User: Which surface does this minibinder cover on its target, the RNA polymerase sigma-70 factor from Erythrobacteraceae?

Target: MTKSMPSSRTRRPGEQPSSAALYDEWLVMMAKGGEASAAQRLYQRWNPRLARAARRYGMADEEARDLAQECWLAIFKGLNRLRDPKQFRAYAFAVLHRRGSDHLRKSLRERDALAEHSREQDAPVPENLSERAAIAQAFKALPADQRLAAHLHFVEGLTLREIAQVQGVPDGTAKSRIFNARRKLKAALGPNR

Starting binder: MSRGERDEDYERRFRAARRNADEYKRLFKLAKSTGSREEKARAEARMRELKPALDAFLAPLAQ

Structure prediction before any mutation:
């Protein structure tokens, strides 16, 4: 679903997006209180999100899963310093961002060292890409800061302020990154794809 | 019960759950910051009172 249903203020059974947010907040509170089952549930709910976001830092699935696992040690170690449980998602993605950015910076240095002896090759975009593959390729083509902001915004649903917090930049910078990412994704995929 | 009544009932229960979660958070901070053993014990007792209703409301998401 690309957008939530229109808000008519008519209540329907089963429409409970705010309940998921309350549940995560509650799990955070229980985990801060030392309940291992809550910490485990929080991990189960959030680890897939962290692992898929980790891929945006230029790593294969196995490396992304390993990075996400490392993040959980840091996430739980610092959880008691998180003052507002509503901020958990920005907190968790900020932990990931710091470690993922270190990985990306190291990877770019290694690539730059090799580029003195080789050329990067551009592969043409196949005309018959599945929609899923086209979306993945379009994300891969974004500049790194824009790719990360777009993932956080369009896939994980973070606000501009949360993204700015995650990336350590002013709100205006986060807004610019999302605007540029949206423009480039539309150009690559078309408005109604 | 009609669909509109189920929706209103859910919204009432959600608002109560939100209030209980906010109070639990306040009490948690108080219990950690207070130097009073009695105030800490009262905060923790109140937290124990709030927890079952929150667990019950959130149980469908816990699966």
């Amino acid at each position: 679903m690309t957008k939530s249903m229109p808000s008519s203020r008519t209540r329907r059974p089963g429409e409970q997006p705010s309940s998921a947010a309350l549940y995560d907040e509650w799990l955070v509170m229980m985990a801060k209180g030392g309940e291992a089952s809550a910490a485990q549930r929080l991990y189960q709910r959030w680890n897939p999100r962290l692992a898929r976001a980790a891929r945006r830092y230029g790593m294969a699935d196995e490396e992304a899963r390993d990075l996400a696992q490392e993040c959980w040690l840091a996430i739980f170690k610092g959880l008691n310093r998180l003052r507002d449980p509503k901020q958990f998602r920005a907190y968790a993605f900020a932990v990931l961002h710091r470690r993922g950015s270190d990985h990306l910076r190291k990877s770019l240095r290694e690539r730059d060292a090799l580029a003195e002896h080789s050329r990067e090759q551009d592969a043409p975009v196949p005309e018959n890409l599945s929609e899923r593959a086209a979306i993945a390729q379009a994300f891969k083509a974004l500049p790194a800061d824009q790719r990360l902001a777009a993932h956080l915004h369009f896939v994980e649903g973070l606000t501009l302020r949360e993204i700015a917090q995650v990336q350590g930049v002013p709100d205006g910078t986060a807004k610019s990154r999302i605007f540029n990412a949206r423009r480039k994704l539309k150009a690559a995929l078309g408005p109604n794809r | 019960m009609s669909r509109g009544e189920r929706d209103e009932d859910y919204e009432r229960r959600f608002r109560a759950a939100r209030r209980n979660a906010d109070e639990y958070k306040r009490l948690f901070k108080l219990a950690k910051s207070t130097g009073s053993r009695e105030e800490k014990a009262r905060a923790e007792a109140r937290m124990r009172e709030l927890k079952p209703a929150l667990d019950a409301f959130l149980a469908p998401l816990a699966q």

Advisor: Its two helices cover a mostly helical patch, with target L22, Y23, W26, M29 and M30 bordered by charged E25, E35, R41 and K86. All structures and binding outcomes here are computed rather than measured. Each variant is compared with the baseline, the best design so far.

User: Is it true that F14T would leave binding unaffected?

Advisor: No, predicted binding drops sharply. In the binder's first helix, F14 rests against target S18 and L22, and with threonine no reliable complex emerges. A small polar side chain probably cannot replace the ring's cover.

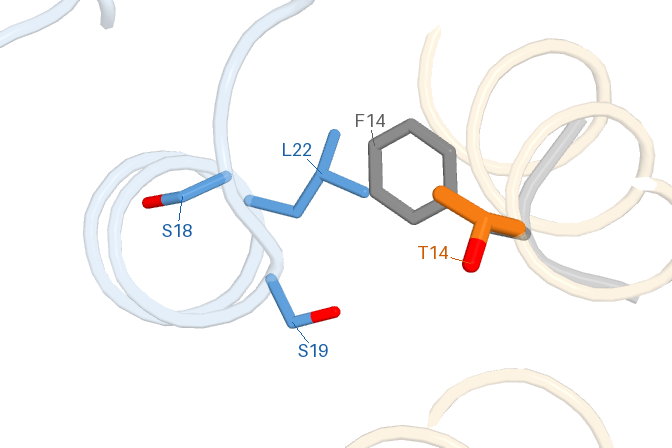
F14T near target S18, S19 and L22, with the old side chain gray, the new one orange and target residues blue. Here and below, any dashes link polar atoms that lie close in one sampled model; only those that persist from model to model count as bonds in the text.

User: If the binder carried R6K and R18K, would binding get stronger?

Advisor: No, it is predicted to weaken greatly. Both sit in the first helix, where R6 has no consistent target contact and R18 forms a salt bridge with target E25. The charges survive, yet the placement becomes uncertain. Arginine's broader tip may matter, but neither change is isolated.

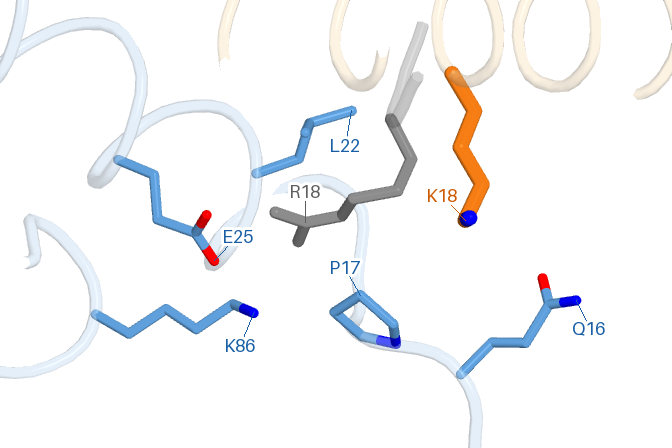
R18K near target Q16, P17, L22, E25 and K86.

User: Would the L61I variant bind better or worse than the baseline?

Advisor: Worse, in the prediction. Late in the binder's second helix, both side chains touch target S19 and Y23, so the contacts don't explain it. Isoleucine's branch near the backbone may fit less comfortably.

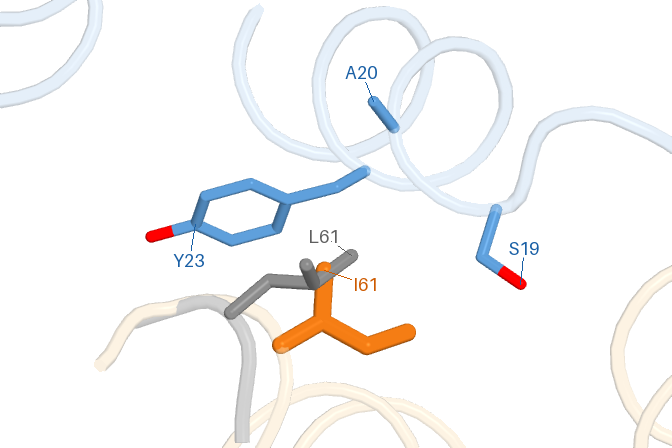
L61I near target S19, A20 and Y23.

User: What are Y10F and D55N likely to do to binding?

Advisor: Likely diminish it greatly. Y10, in the first helix, touches target Q16 and hydrogen-bonds to S19, while D55, in the second, hydrogen-bonds to target W26. The variant has no dependable placement. Losing either the hydroxyl or the charged acceptor could be responsible.

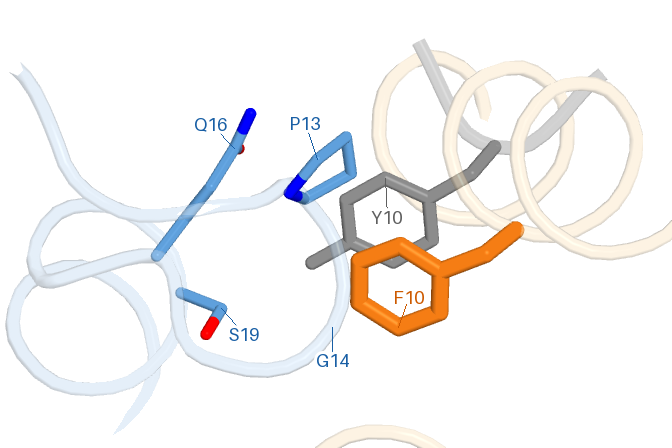
Y10F near target P13, G14, Q16 and S19.

User: Will the target be bound less tightly after L58I?

Advisor: Yes, far less tightly by prediction. In the binder's second helix, L58 nestles against target L22, Y23 and W26, whereas isoleucine yields no convincing complex. Both are equally large and greasy, which points to shape.

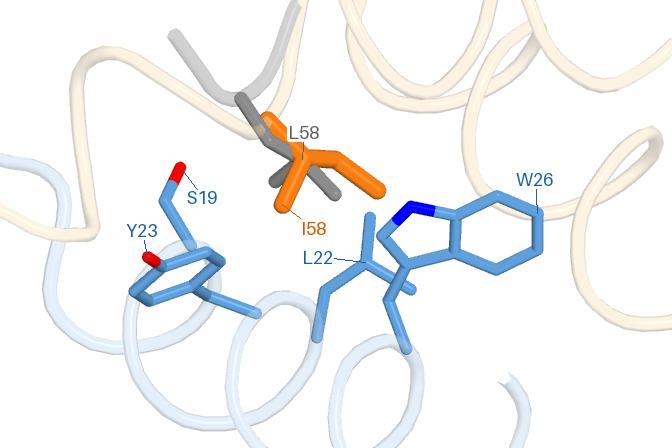
L58I laid onto the earlier pose, near target S19, L22, Y23 and W26.

User: Does the R18P variant still hold onto the target as well?

Advisor: No, its predicted hold is much poorer, and its placement is unresolved. Proline cannot make the binder's salt bridge to target E25, and it probably disrupts the first helix too.

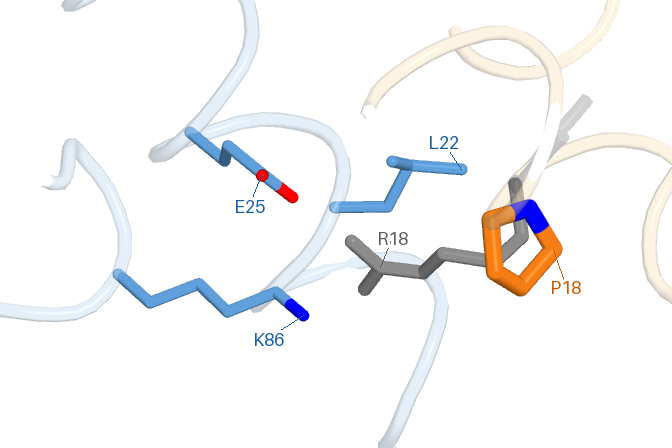
R18P laid onto the earlier pose, near target L22, E25 and K86.

User: Would E11A with R18G leave binding unaffected?

Advisor: No, computed binding falls steeply, with no trustworthy arrangement. E11, in the first helix, has no lasting target contact. Glycine removes the charge facing target E25 and tends to loosen helices, making R18G the likelier cause, though that is unproven.

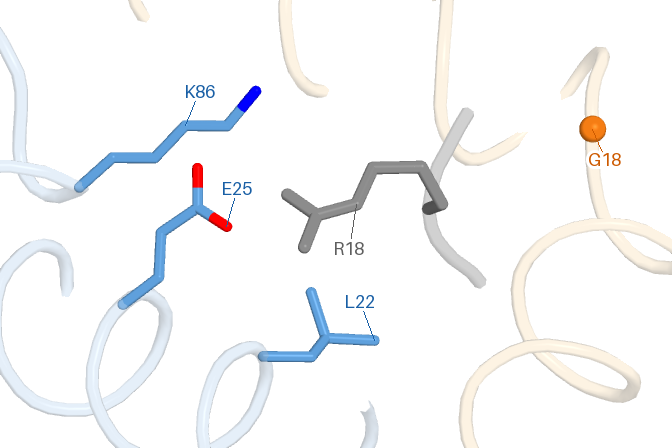
R18G laid onto the earlier pose, near target L22, E25 and K86.

User: With Y24R, would binding get stronger?

Advisor: No, it is expected to become much weaker. Y24, in the binder's first helix, lies against target W26 and M30, and arginine leaves the docking uncertain. A flexible, charged side chain presumably suits these nonpolar neighbors poorly.

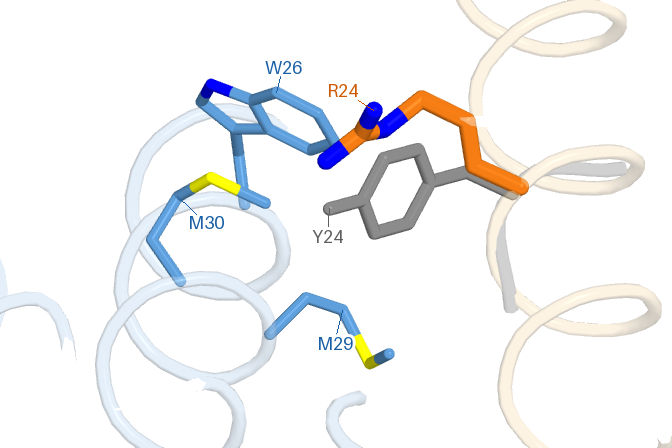
Y24R laid onto the earlier pose, near target W26, M29 and M30.

User: Would the Q63Y variant bind better or worse?

Advisor: Much worse, as modelled. At the binder's tail, both residues only graze target R41, but the backbone hydrogen bond from binder A62 to R41 disappears. The ring may displace the tail, although one bond hardly explains so large a drop.

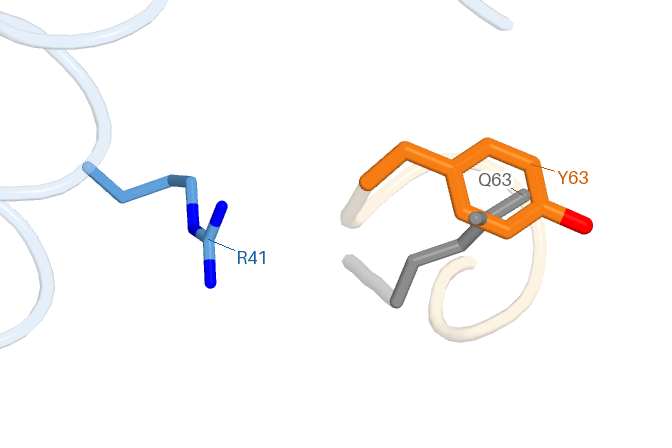
Q63Y near target R41.

User: What's L58F likely to do to binding?

Advisor: Likely enhance it. Phenylalanine keeps leucine's contacts with target L22, Y23 and W26, and binder R18 now touches L22 too. A flat ring plausibly fills this aromatic-lined spot better than leucine or isoleucine. L58F joins the baseline.

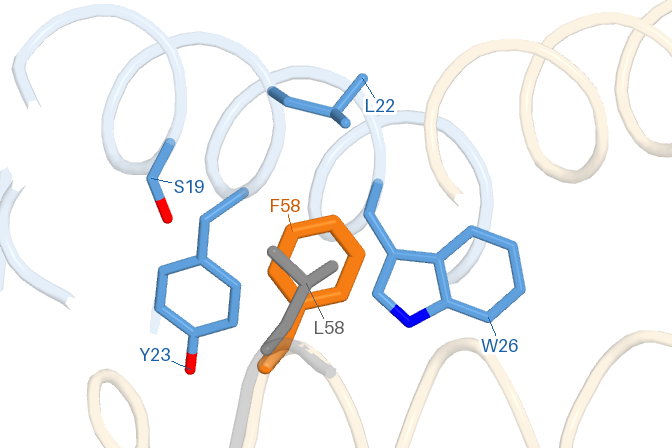
L58F near target S19, L22, Y23 and W26.

User: Will the target be bound less tightly after K25R and F58I?

Advisor: Yes, predicted binding is far weaker. In the first helix, R25 keeps lysine's contacts with target M29 and P85 and its salt bridge to D84, but approaches the like-charged K86. I58 retains the ring's three partners. Despite gains elsewhere, binder Y10, R18 and L61 lose contact with target Q16, L22 and Y23, respectively. Isoleucine's earlier result makes it a suspect, but arginine may contribute.

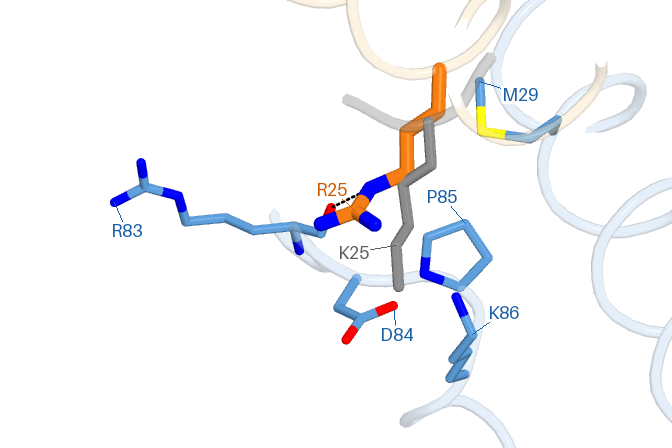
K25R near target M29, R83, D84, P85 and K86.

User: Does the L61M variant hold on as well as the baseline?

Advisor: Yes, about as well in the prediction. Methionine keeps the contacts with target S19 and Y23 and the backbone hydrogen bond to R41, trading E15 for A20. Like leucine, it has no branch next to the backbone, which may be why it fits. The baseline keeps L61.

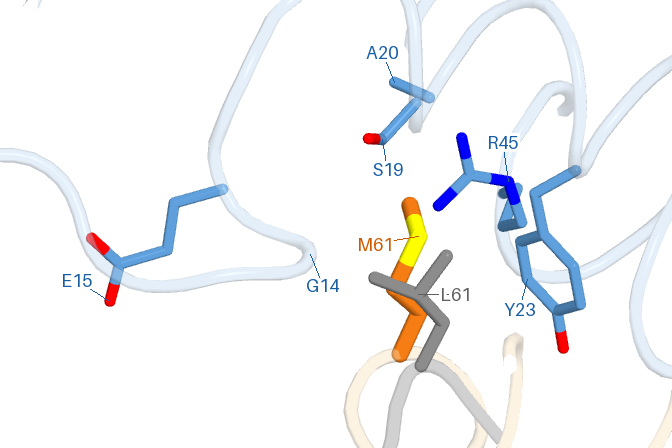
L61M near target G14, E15, S19, A20, Y23 and R45.

User: Is it true that A17D and L54F would leave binding unaffected?

Advisor: No, predicted binding drops heavily. A17, in the first helix, just brushes target L22, and L54, in the second, leans on target W26. The variant has no reliable placement. A charge beside L22 or crowding at W26 could each explain that.

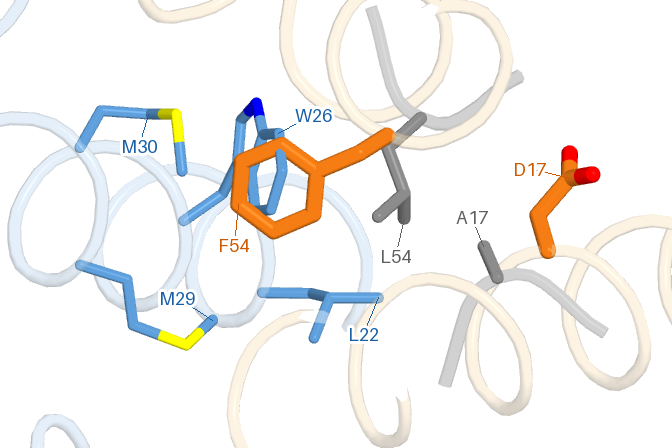
L54F and A17D laid onto the earlier pose, near target L22, W26, M29 and M30.

User: If the binder carried A21D, would binding get stronger?

Advisor: No, it weakens substantially in the model. A21, in the first helix, lightly touches target L22 and M29. Aspartate presses against L22 and sits near the negative E25, where repulsion is plausible. The binder shifts, losing Y10's contact with target Q16 and K25's salt bridge to target D84.

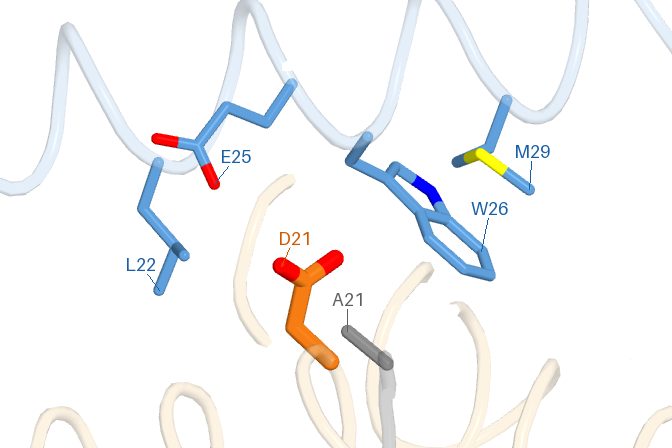
A21D near target L22, E25, W26 and M29.

User: Would the A17W variant bind better or worse?

Advisor: Far worse, by prediction. Alanine's slight contact with target L22 gives way to an unresolved complex. Together with the aspartate variant, this suggests little room for more than a small, neutral side chain.

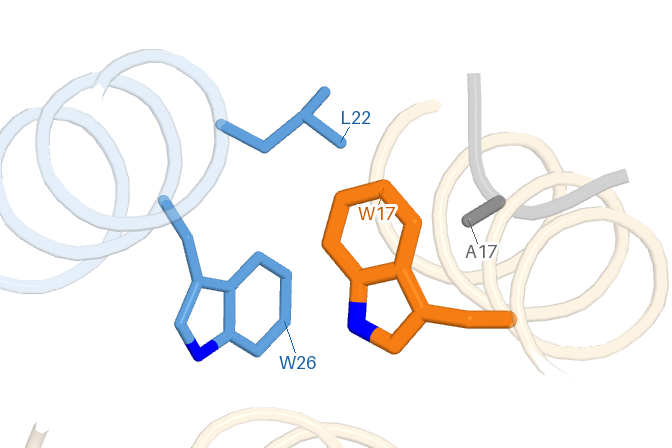
A17W laid onto the earlier pose, near target L22 and W26.

User: What's F28L likely to do to binding?

Advisor: Likely very little. In the baseline's first helix, F28 touches only target K32, and leucine makes no persistent contact, so this ring seems dispensable. The baseline is unchanged.

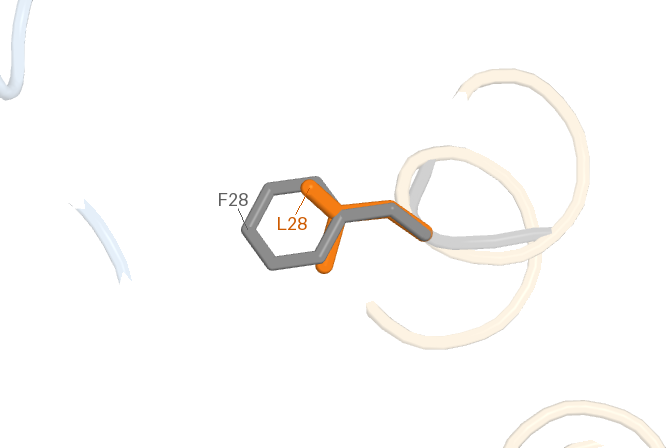
F28L with the old binder laid onto the new pose, and no target residue close enough to be drawn.

User: Will the target be bound less tightly after K25W and F28S?

Advisor: No, more tightly, as predicted. W25 gives up lysine's salt bridge to target D84, keeps M29 and P85, and reaches K32, which binder residue 28 no longer touches. Binder D22 gains a salt bridge to target K86. The broad ring may cover this edge better than a charged chain, though neither change is tested alone. Both are carried forward.

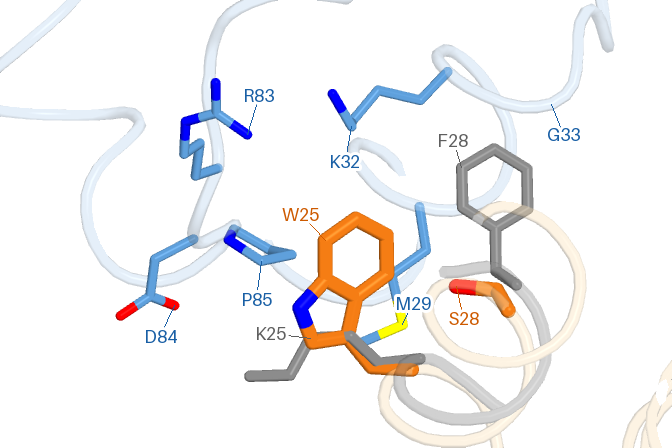
K25W and F28S near target M29, K32, G33, R83, D84 and P85.

User: Which design is best overall, and what does this target want?

Advisor: The best carries K25W, F28S and L58F, and is predicted to bind better than the start, with a confidently modelled interface.

Final binder: MSRGERDEDYERRFRAARRNADEYWRLSKLAKSTGSREEKARAEARMRELKPALDAFFAPLAQ

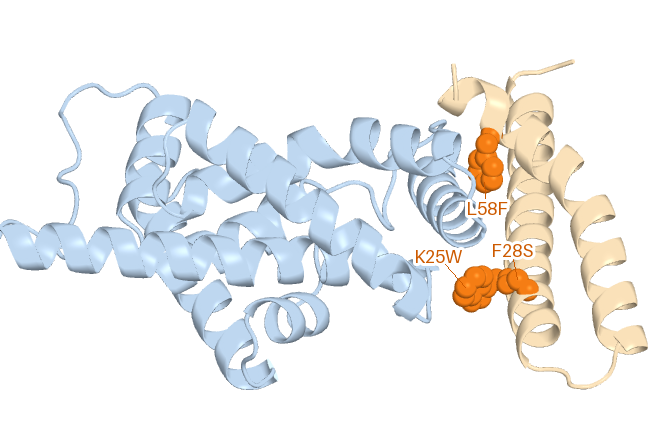
The final complex, with the target pale blue, the binder pale orange and side chains that differ from the start as orange spheres.

The predictions favor aromatic cover of the target's nonpolar patch: binder F58 against L22, Y23 and W26, F14 against L22, and Y24 against W26 and M30. They also favor W25 over target M29, K32 and P85, in combination with S28. Binder position 61 takes leucine or methionine, while alanine suits 17 and 21.

The favored design also keeps binder L54 on target W26, R18's salt bridge to E25, and the hydrogen bonds from Y10 to S19 and D55 to W26, though their separate contributions are uncertain. The predictions argue against isoleucine at binder positions 58 and 61, threonine at 14, proline at 18, arginine at 24, bulky rings at 17 or 63, and an acid at 21, next to the target's E25.